# Editing a nanobody against a phage tail tape measure protein

Target, the phage tail tape measure protein from Enterobacteriaceae: NQRSMEENAQLLLGTKASFQLSNDDVSHVGDVLSATMNKSAADFQGLSDALTYLGPVARTAGVSLEQAAAMTGVLHDNNIRGSMAGTGSSAVVTRLQAPTGKAWDALKELGVKTSDSKGNTRPVFTILKEMQASFEKNRLGTAQQAEYMKTIFGEEASSAAAVLMTAASTGKLDKLTAAFKASDGKTAELVNIMQDNLGGDFKEFQ

Starting nanobody, numbered sequentially along its chain: QVQLVESGGGLVQVGGSLRLSCVVSGSNFSSSFVGWYRQAPGKRREMVADIMLLGATHYAGSVKGRFTISRDNAKKTSYLQMNNVKPEDTGVYYCRLGSGGDYWGQGTQVTVSS

Structure prediction before any mutation:
């Protein structure tokens, strides 16, 4: 219906803007969003709610659209939905980008660096994999792991962080990211529908 | 229920030493970070030292080199050794169990006199 098409256009255009993608990338943005809904428990509303929170921080953190979609999908598969997926994943990203205070101290004790020797930010998925590896190397029990998770990510985001750490360590986040990067062609119908419903205004926004 | 009991506070002369203890009951002490905080009259409570699960310690700049935090998991006890105390160290000292501020002790008064 007309309302659904307007909501799709707002999500598509807002997502494109958040990741500073070109107008030429609009079809790909739609493909990634559609694939996320097809390959995960995320529905349109859940994806829209999550990206409202995650999108703005992902760009500055070097998290690609495909990675953000993978994170969102995995969280929804684990019943962390909508705005909770967004706030949780956003907190994971921001806390790992520039940890301060006890979060920085905890990461240092685990031997996990968040920046390289030149000061460049390290990839979030890599940091998550290294945190899981450190828990295993140090033979930390689940209560001890929870203490680190609460310290690094905060109590509210620690559940989302645990889900994302598992998905990073099992390779699921990387596999989804690769699949989303390769997704093409499924959004052409959506873009055409949006163009018809908007009277061509969508093309001008591209 | 989780209880934290600080002890070892009291009157100490400038340059002297005190050892504070925090005995914890009713918790999985070995799975929690431990912190010591202090509050001087009219000031906010501030971190003094903390100790994590793999032995890393951290100190406020004002106490670094003078105070030492330690823990004994078998006794469920944390210690704060205070050496070369200064008047600025006067205050109520609290131990804290858990990273989220889950549990606090009642506090023990330390008064540094000249």

Every structure and binding effect described here is a computational prediction, not a measurement.

1. Q: Is predicted binding up, down or flat after the binder edit L53W? A: Far down, so the starting design remains the parent sequence, on which the next round builds. L53, in the CDR2 loop, rests against the target's Q144, E147 and Y148. With tryptophan there, no reliable bound arrangement emerges, perhaps because its double ring cannot fit the space leucine occupies.

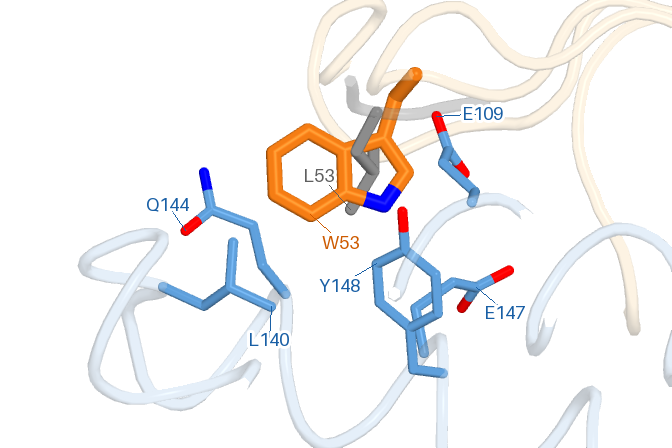
L53W beside target Q144, E147 and Y148, with the old side chain gray, the new one orange and target residues blue. Only one of the repeated predictions is pictured each time, with dashes for its possible hydrogen bonds; some don't hold up in repeat predictions, and the text doesn't count them.

2. Q: Does L53F hurt predicted binding? A: Yes, badly, and the edit is dropped. Phenylalanine meets the same target residues as leucine, Q144, E147 and Y148, so the contacts do not explain the loss. A flat ring may suit this site less well than a branched chain.

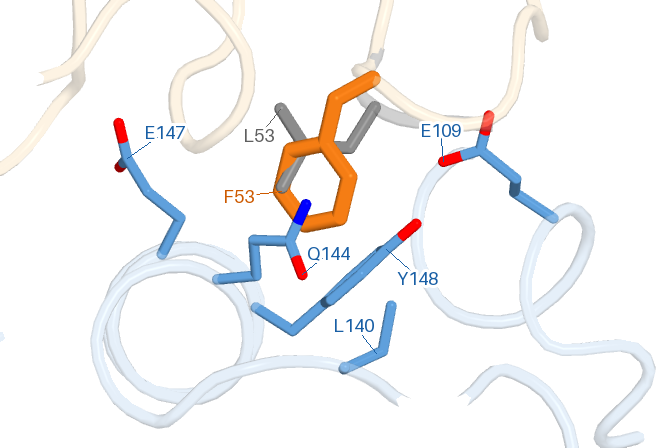
L53F with target Q144, E147 and Y148.

3. Q: Is the S31R/A56S variant predicted to bind less well than the parent sequence? A: Yes, less well, and neither edit is kept. In CDR2, serine 56 adds a hydrogen bond to target E109 while preserving alanine's contacts. In CDR1, arginine 31 still meets target Q144 but gives up A143, and binder S99 stops packing against target T151. The lost packing may outweigh the new bond, though this round cannot separate the edits.

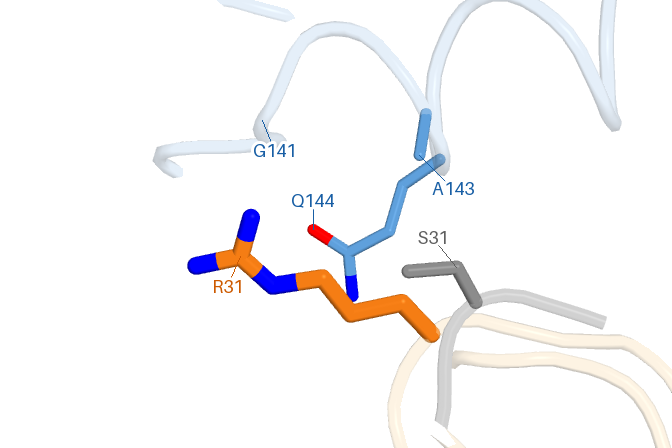
S31R near target A143 and Q144.

4. Q: Does S99T do anything to predicted binding at all? A: Yes, it strengthens it, and the variant becomes the parent sequence. This CDR3 residue keeps its backbone hydrogen bond to target E147 and its hydrogen bond to T151, while its packing shifts from T151 to E147 and K150. Threonine retains serine's hydroxyl and adds a methyl group, which probably improves the fit without sacrificing the polar contact.

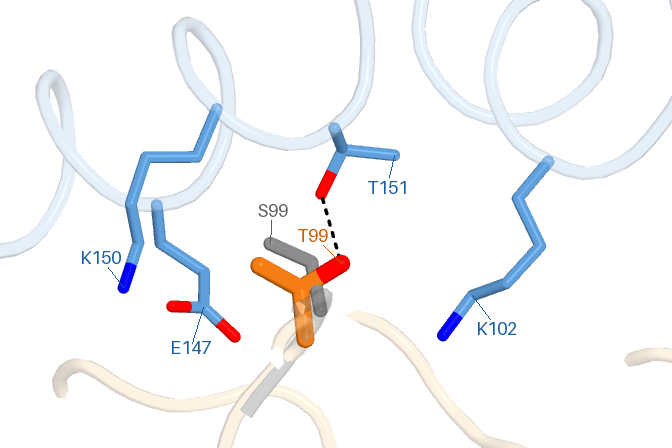
S99T among target E147, K150 and T151.

5. Q: Up, down or flat: where does modelled binding go after L54R/H58Y? A: Sharply down, and both CDR2 edits are discarded. Arginine 54 keeps leucine's contacts with target E109 but replaces packing against N138 with a hydrogen bond. Tyrosine 58 lies against target G101 and K102 instead of D105. Binder D50 gains a salt bridge to target K102, yet binder S31, M52 and T99 lose packing against target A143, E109 and E147, respectively. A looser overall fit may be responsible, but neither edit can be singled out.

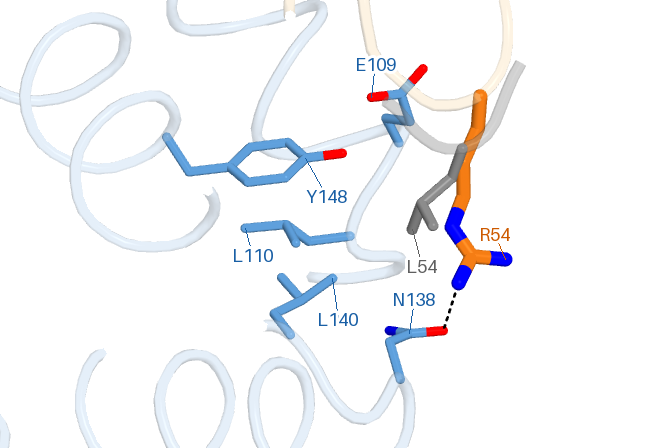
L54R beside target E109 and N138.

6. Q: Is S31M expected to hurt binding? A: Yes, severely, so serine stays. Serine 31 sits against target A143 and Q144, whereas methionine only grazes Q144. Binder T99 also loses its packing against target E147, although the salt bridge from binder D50 to target K102 appears again. Arginine likewise loses A143 in round 3, which suggests that a small side chain fits best here.

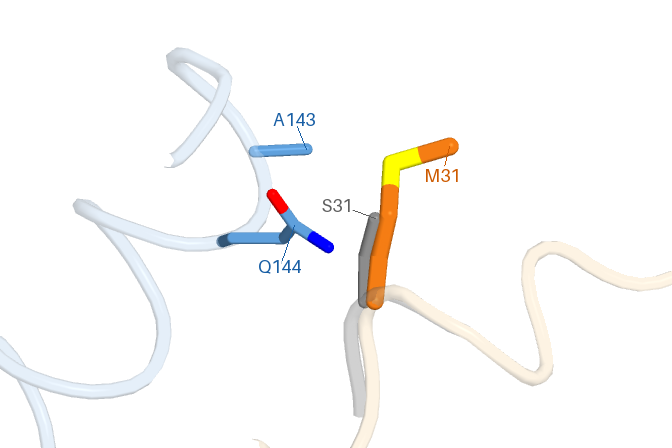
S31M with target A143 and Q144.

7. Q: Does the L54I variant bind less well than the parent sequence in the predictions? A: Yes, far less well, and it is set aside. Isoleucine keeps the backbone hydrogen bond to target E109 and the packing against E109 and N138. Elsewhere, binder T99 trades packing against target E147 for a hydrogen bond. These modest changes do not readily explain so large a loss, though isoleucine's branching next to the backbone may sit awkwardly in this loop.

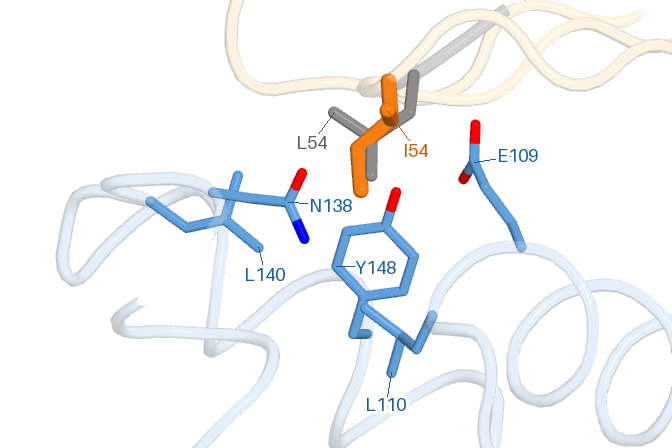
L54I near target E109, L110 and N138.

8. Q: Does F33I have any effect on computed binding? A: Yes, it weakens it greatly, so phenylalanine stays. In CDR1, F33 lies against target E147, Y148 and T151, and its backbone hydrogen-bonds to E147. Isoleucine preserves all of this except the Y148 contact, suggesting that the aromatic ring's reach to that tyrosine matters. Binder T99 again exchanges packing for a hydrogen bond at target E147.

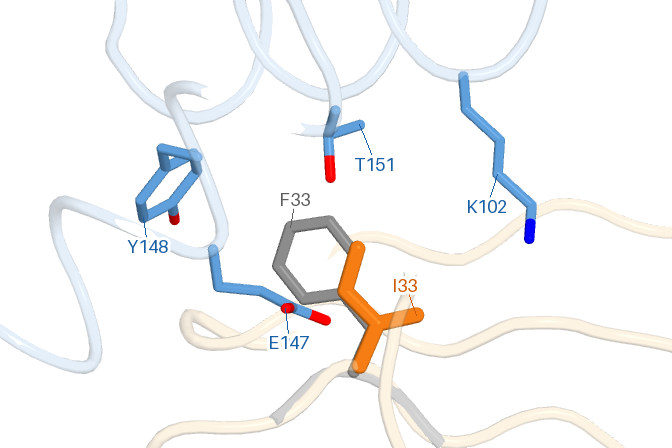
F33I facing target E147, Y148 and T151.

9. Q: After L53R, is predicted binding up, down or flat? A: Far down, and the parent sequence is unchanged. The variant cannot be placed reliably on the target. Arginine brings length and charge where leucine lies against target Q144, E147 and Y148, and that site probably prefers a compact nonpolar group despite the nearby glutamate.

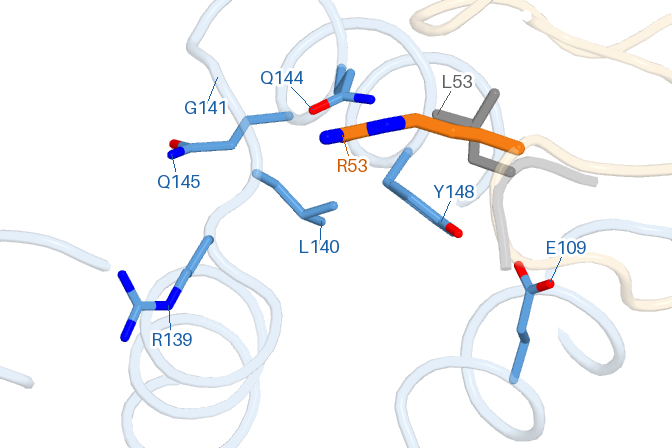
L53R overlaid on the parent's pose, near target E109, Q144 and Y148.

10. Q: Does L54K hurt modelled binding? A: Yes, greatly, and it is not kept. Like arginine, lysine retains the contacts with target E109 and hydrogen-bonds to N138 instead of packing against it. Binder D50 gains a salt bridge to target K102, and binder L53 a backbone hydrogen bond to target E109. However, binder S30 loses its backbone hydrogen bond to target Q144, and binder S31 and M52 lose packing as in round 5. The new polar contacts apparently cannot replace leucine's fit.

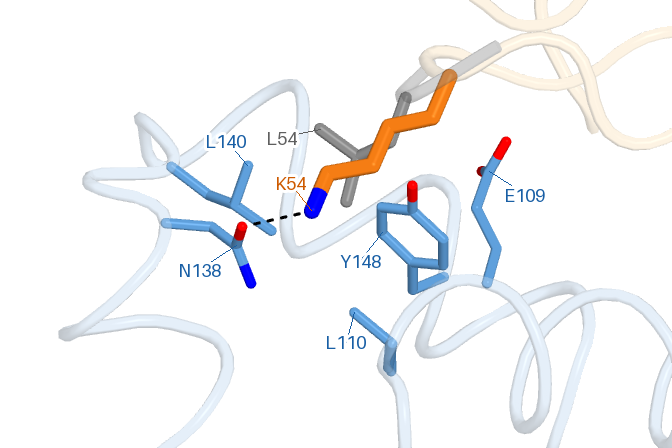
L54K beside target E109 and N138.

11. Q: Is the G98Y variant expected to bind less well than the parent sequence? A: Yes, less well, so glycine stays. In CDR3, G98 only brushes target E147, while tyrosine reaches K102, which also forms a salt bridge with binder D50. Next door, binder T99 loses its backbone hydrogen bond to target E147 and its packing against E147 and K150, though it gains a different hydrogen bond to E147. Replacing flexible glycine may shift the loop out of its favored position.

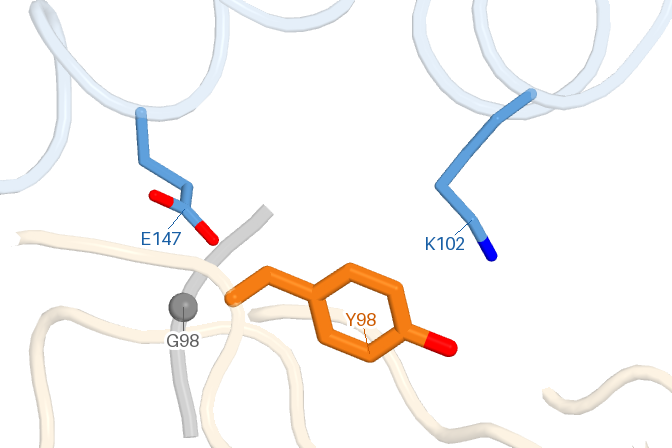
G98Y with target K102 and E147.

12. Q: Does L53R/A56S change predicted binding at all? A: Yes, it weakens it sharply, and both edits are dropped. In the parent sequence, L53 sits by target Y148 and A56 against target E109, but the variant gives no dependable complex to compare. L53R alone has the same effect in round 9, and serine 56 does not rescue it.

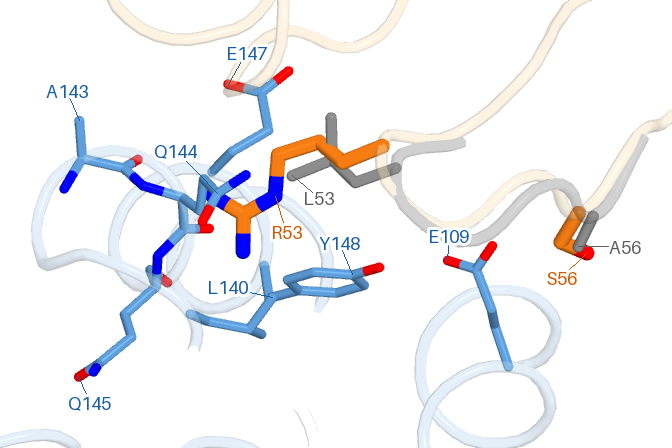
L53R/A56S overlaid on the parent's pose, with target E109, Q144 and Y148.

13. Q: Up, down or flat: what happens to computed binding with F33R/G98H? A: It goes down, and the parent sequence stands. The binder adopts a different pose, in which arginine 33 meets target E109 and hydrogen-bonds to N138, abandoning phenylalanine's site at E147, Y148 and T151. Histidine 98 finds no consistent partner, where glycine lightly touches target E147. Losing the F33 ring may drive the move, but neither substitution is tested alone.

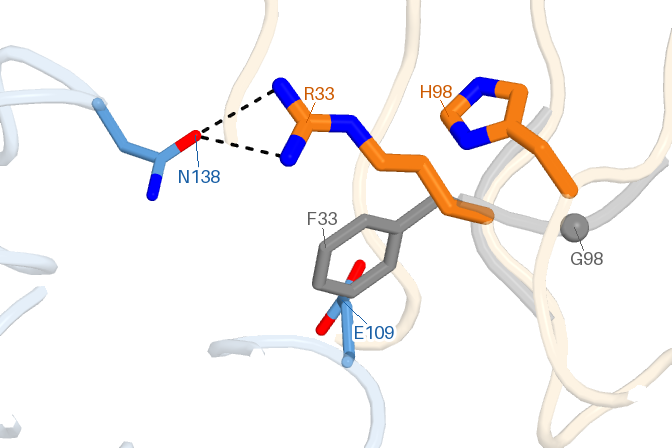
F33R/G98H near target E109 and N138, with the parent overlaid on the variant's pose.

14. Q: Is L53K/L54F predicted to hurt binding? A: Yes, badly, and the pair is discarded. The adjacent CDR2 leucines normally cover target Q144, E147, Y148, E109 and N138, and without them the binder has no convincing placement. The edits cannot be separated, but the result agrees with earlier losses at both positions.

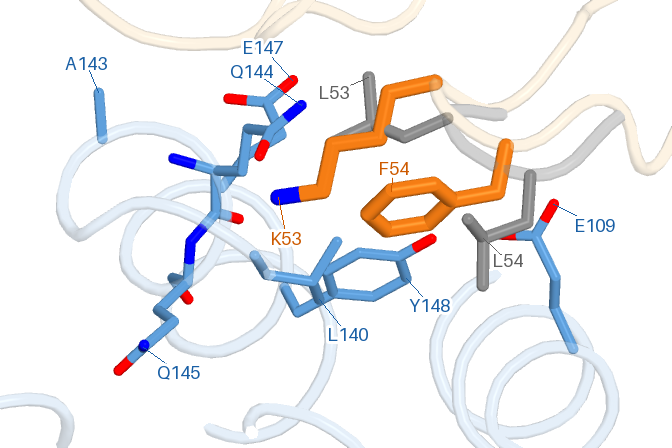
L53K/L54F overlaid on the parent's pose, beside target E109, Q144 and Y148.

15. Q: Is modelled binding weaker for S31W/M52V than for the parent sequence? A: Yes, much weaker, so neither edit carries forward. No trustworthy bound structure emerges. Tryptophan may crowd serine's spot against target A143 and Q144, while valine in CDR2 may be too short to span target D105, A106 and E109 as methionine does. Either or both could be responsible.

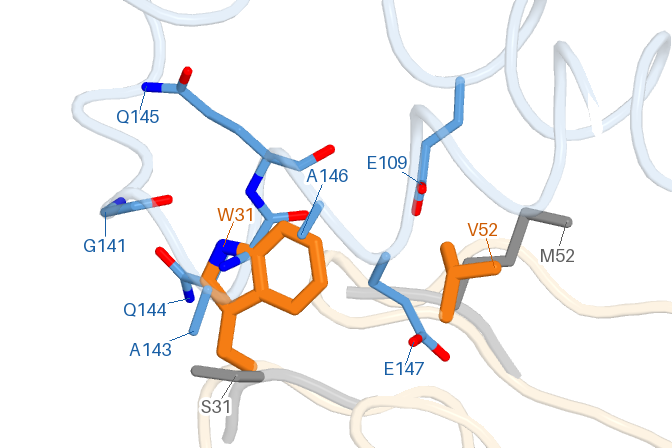
S31W/M52V overlaid on the parent's pose, near target E109, A143 and Q144.

16. Q: Does L53R/T99S do anything to expected binding? A: Yes, it weakens it greatly, so L53 and T99 stay. Again the binder lacks a reliable position. T99S removes the methyl group gained in round 4, near target E147 and K150, but round 9 shows that L53R alone is enough for a large loss.

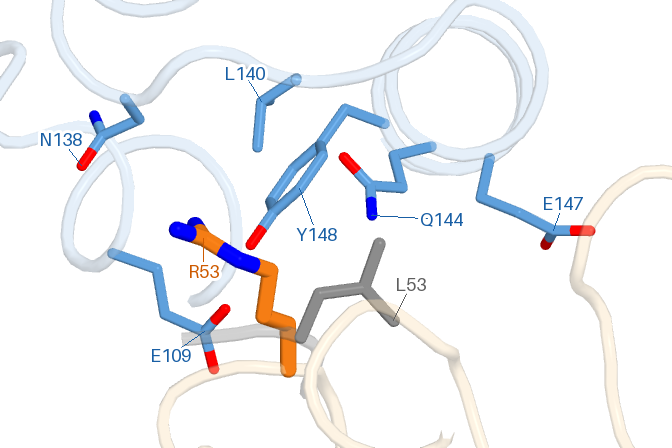
L53R among target Q144, E147 and Y148.

17. Q: Is predicted binding up, down or flat after S30L/S32R? A: Up, and both CDR1 edits join the parent sequence. Leucine 30 keeps serine's backbone hydrogen bond to target Q144. Where serine 32 only skims target E147, arginine lies against it and forms a salt bridge, although it also approaches the target's positively charged K150. The salt bridge is a plausible source of the gain, but neither edit is tested alone.

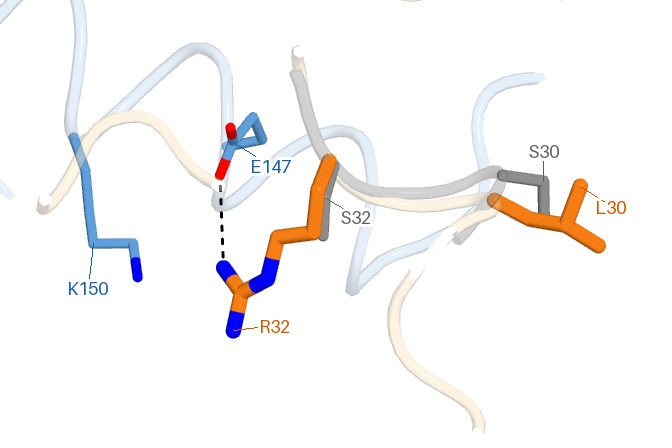
S30L/S32R with target E147 and K150.

The best design overall is S30L/S32R/S99T, predicted to bind better than the start and with a confidently modelled interface: QVQLVESGGGLVQVGGSLRLSCVVSGSNFLSRFVGWYRQAPGKRREMVADIMLLGATHYAGSVKGRFTISRDNAKKTSYLQMNNVKPEDTGVYYCRLGTGGDYWGQGTQVTVSS

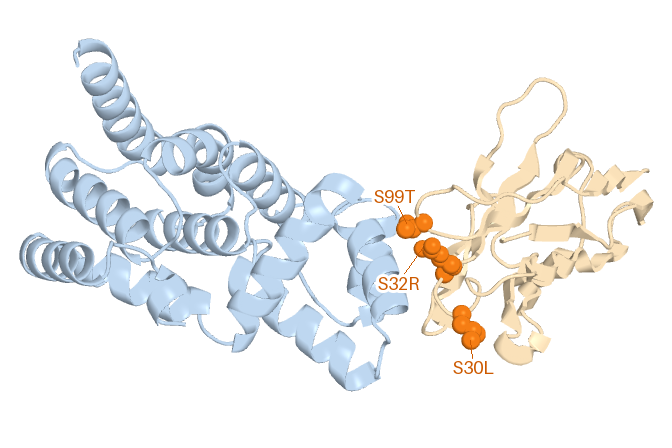
The whole final complex, with the target pale blue, the binder pale orange and the S30L/S32R/S99T side chains as orange spheres.

The predictions favor a binder that fits closely against two helical stretches of this target, D105 to E109 and A143 to T151. On the binder, that means leucine at 53 and 54, an aromatic ring at 33 that reaches target Y148, and a small residue at 31. The backbone of binder residues 54 to 56 hydrogen-bonds to target E109, while binder M52 and H58 cover target D105. Around target E147, the predictions favor threonine at binder position 99, glycine at 98 and arginine at 32, the last seen only alongside leucine at 30.

They disfavor aromatic or positively charged replacements for L53 and L54, even isoleucine at 54, and bulk at 31 or 98. Extra hydrogen bonds and salt bridges do not appear to pay when they come at the cost of existing packing.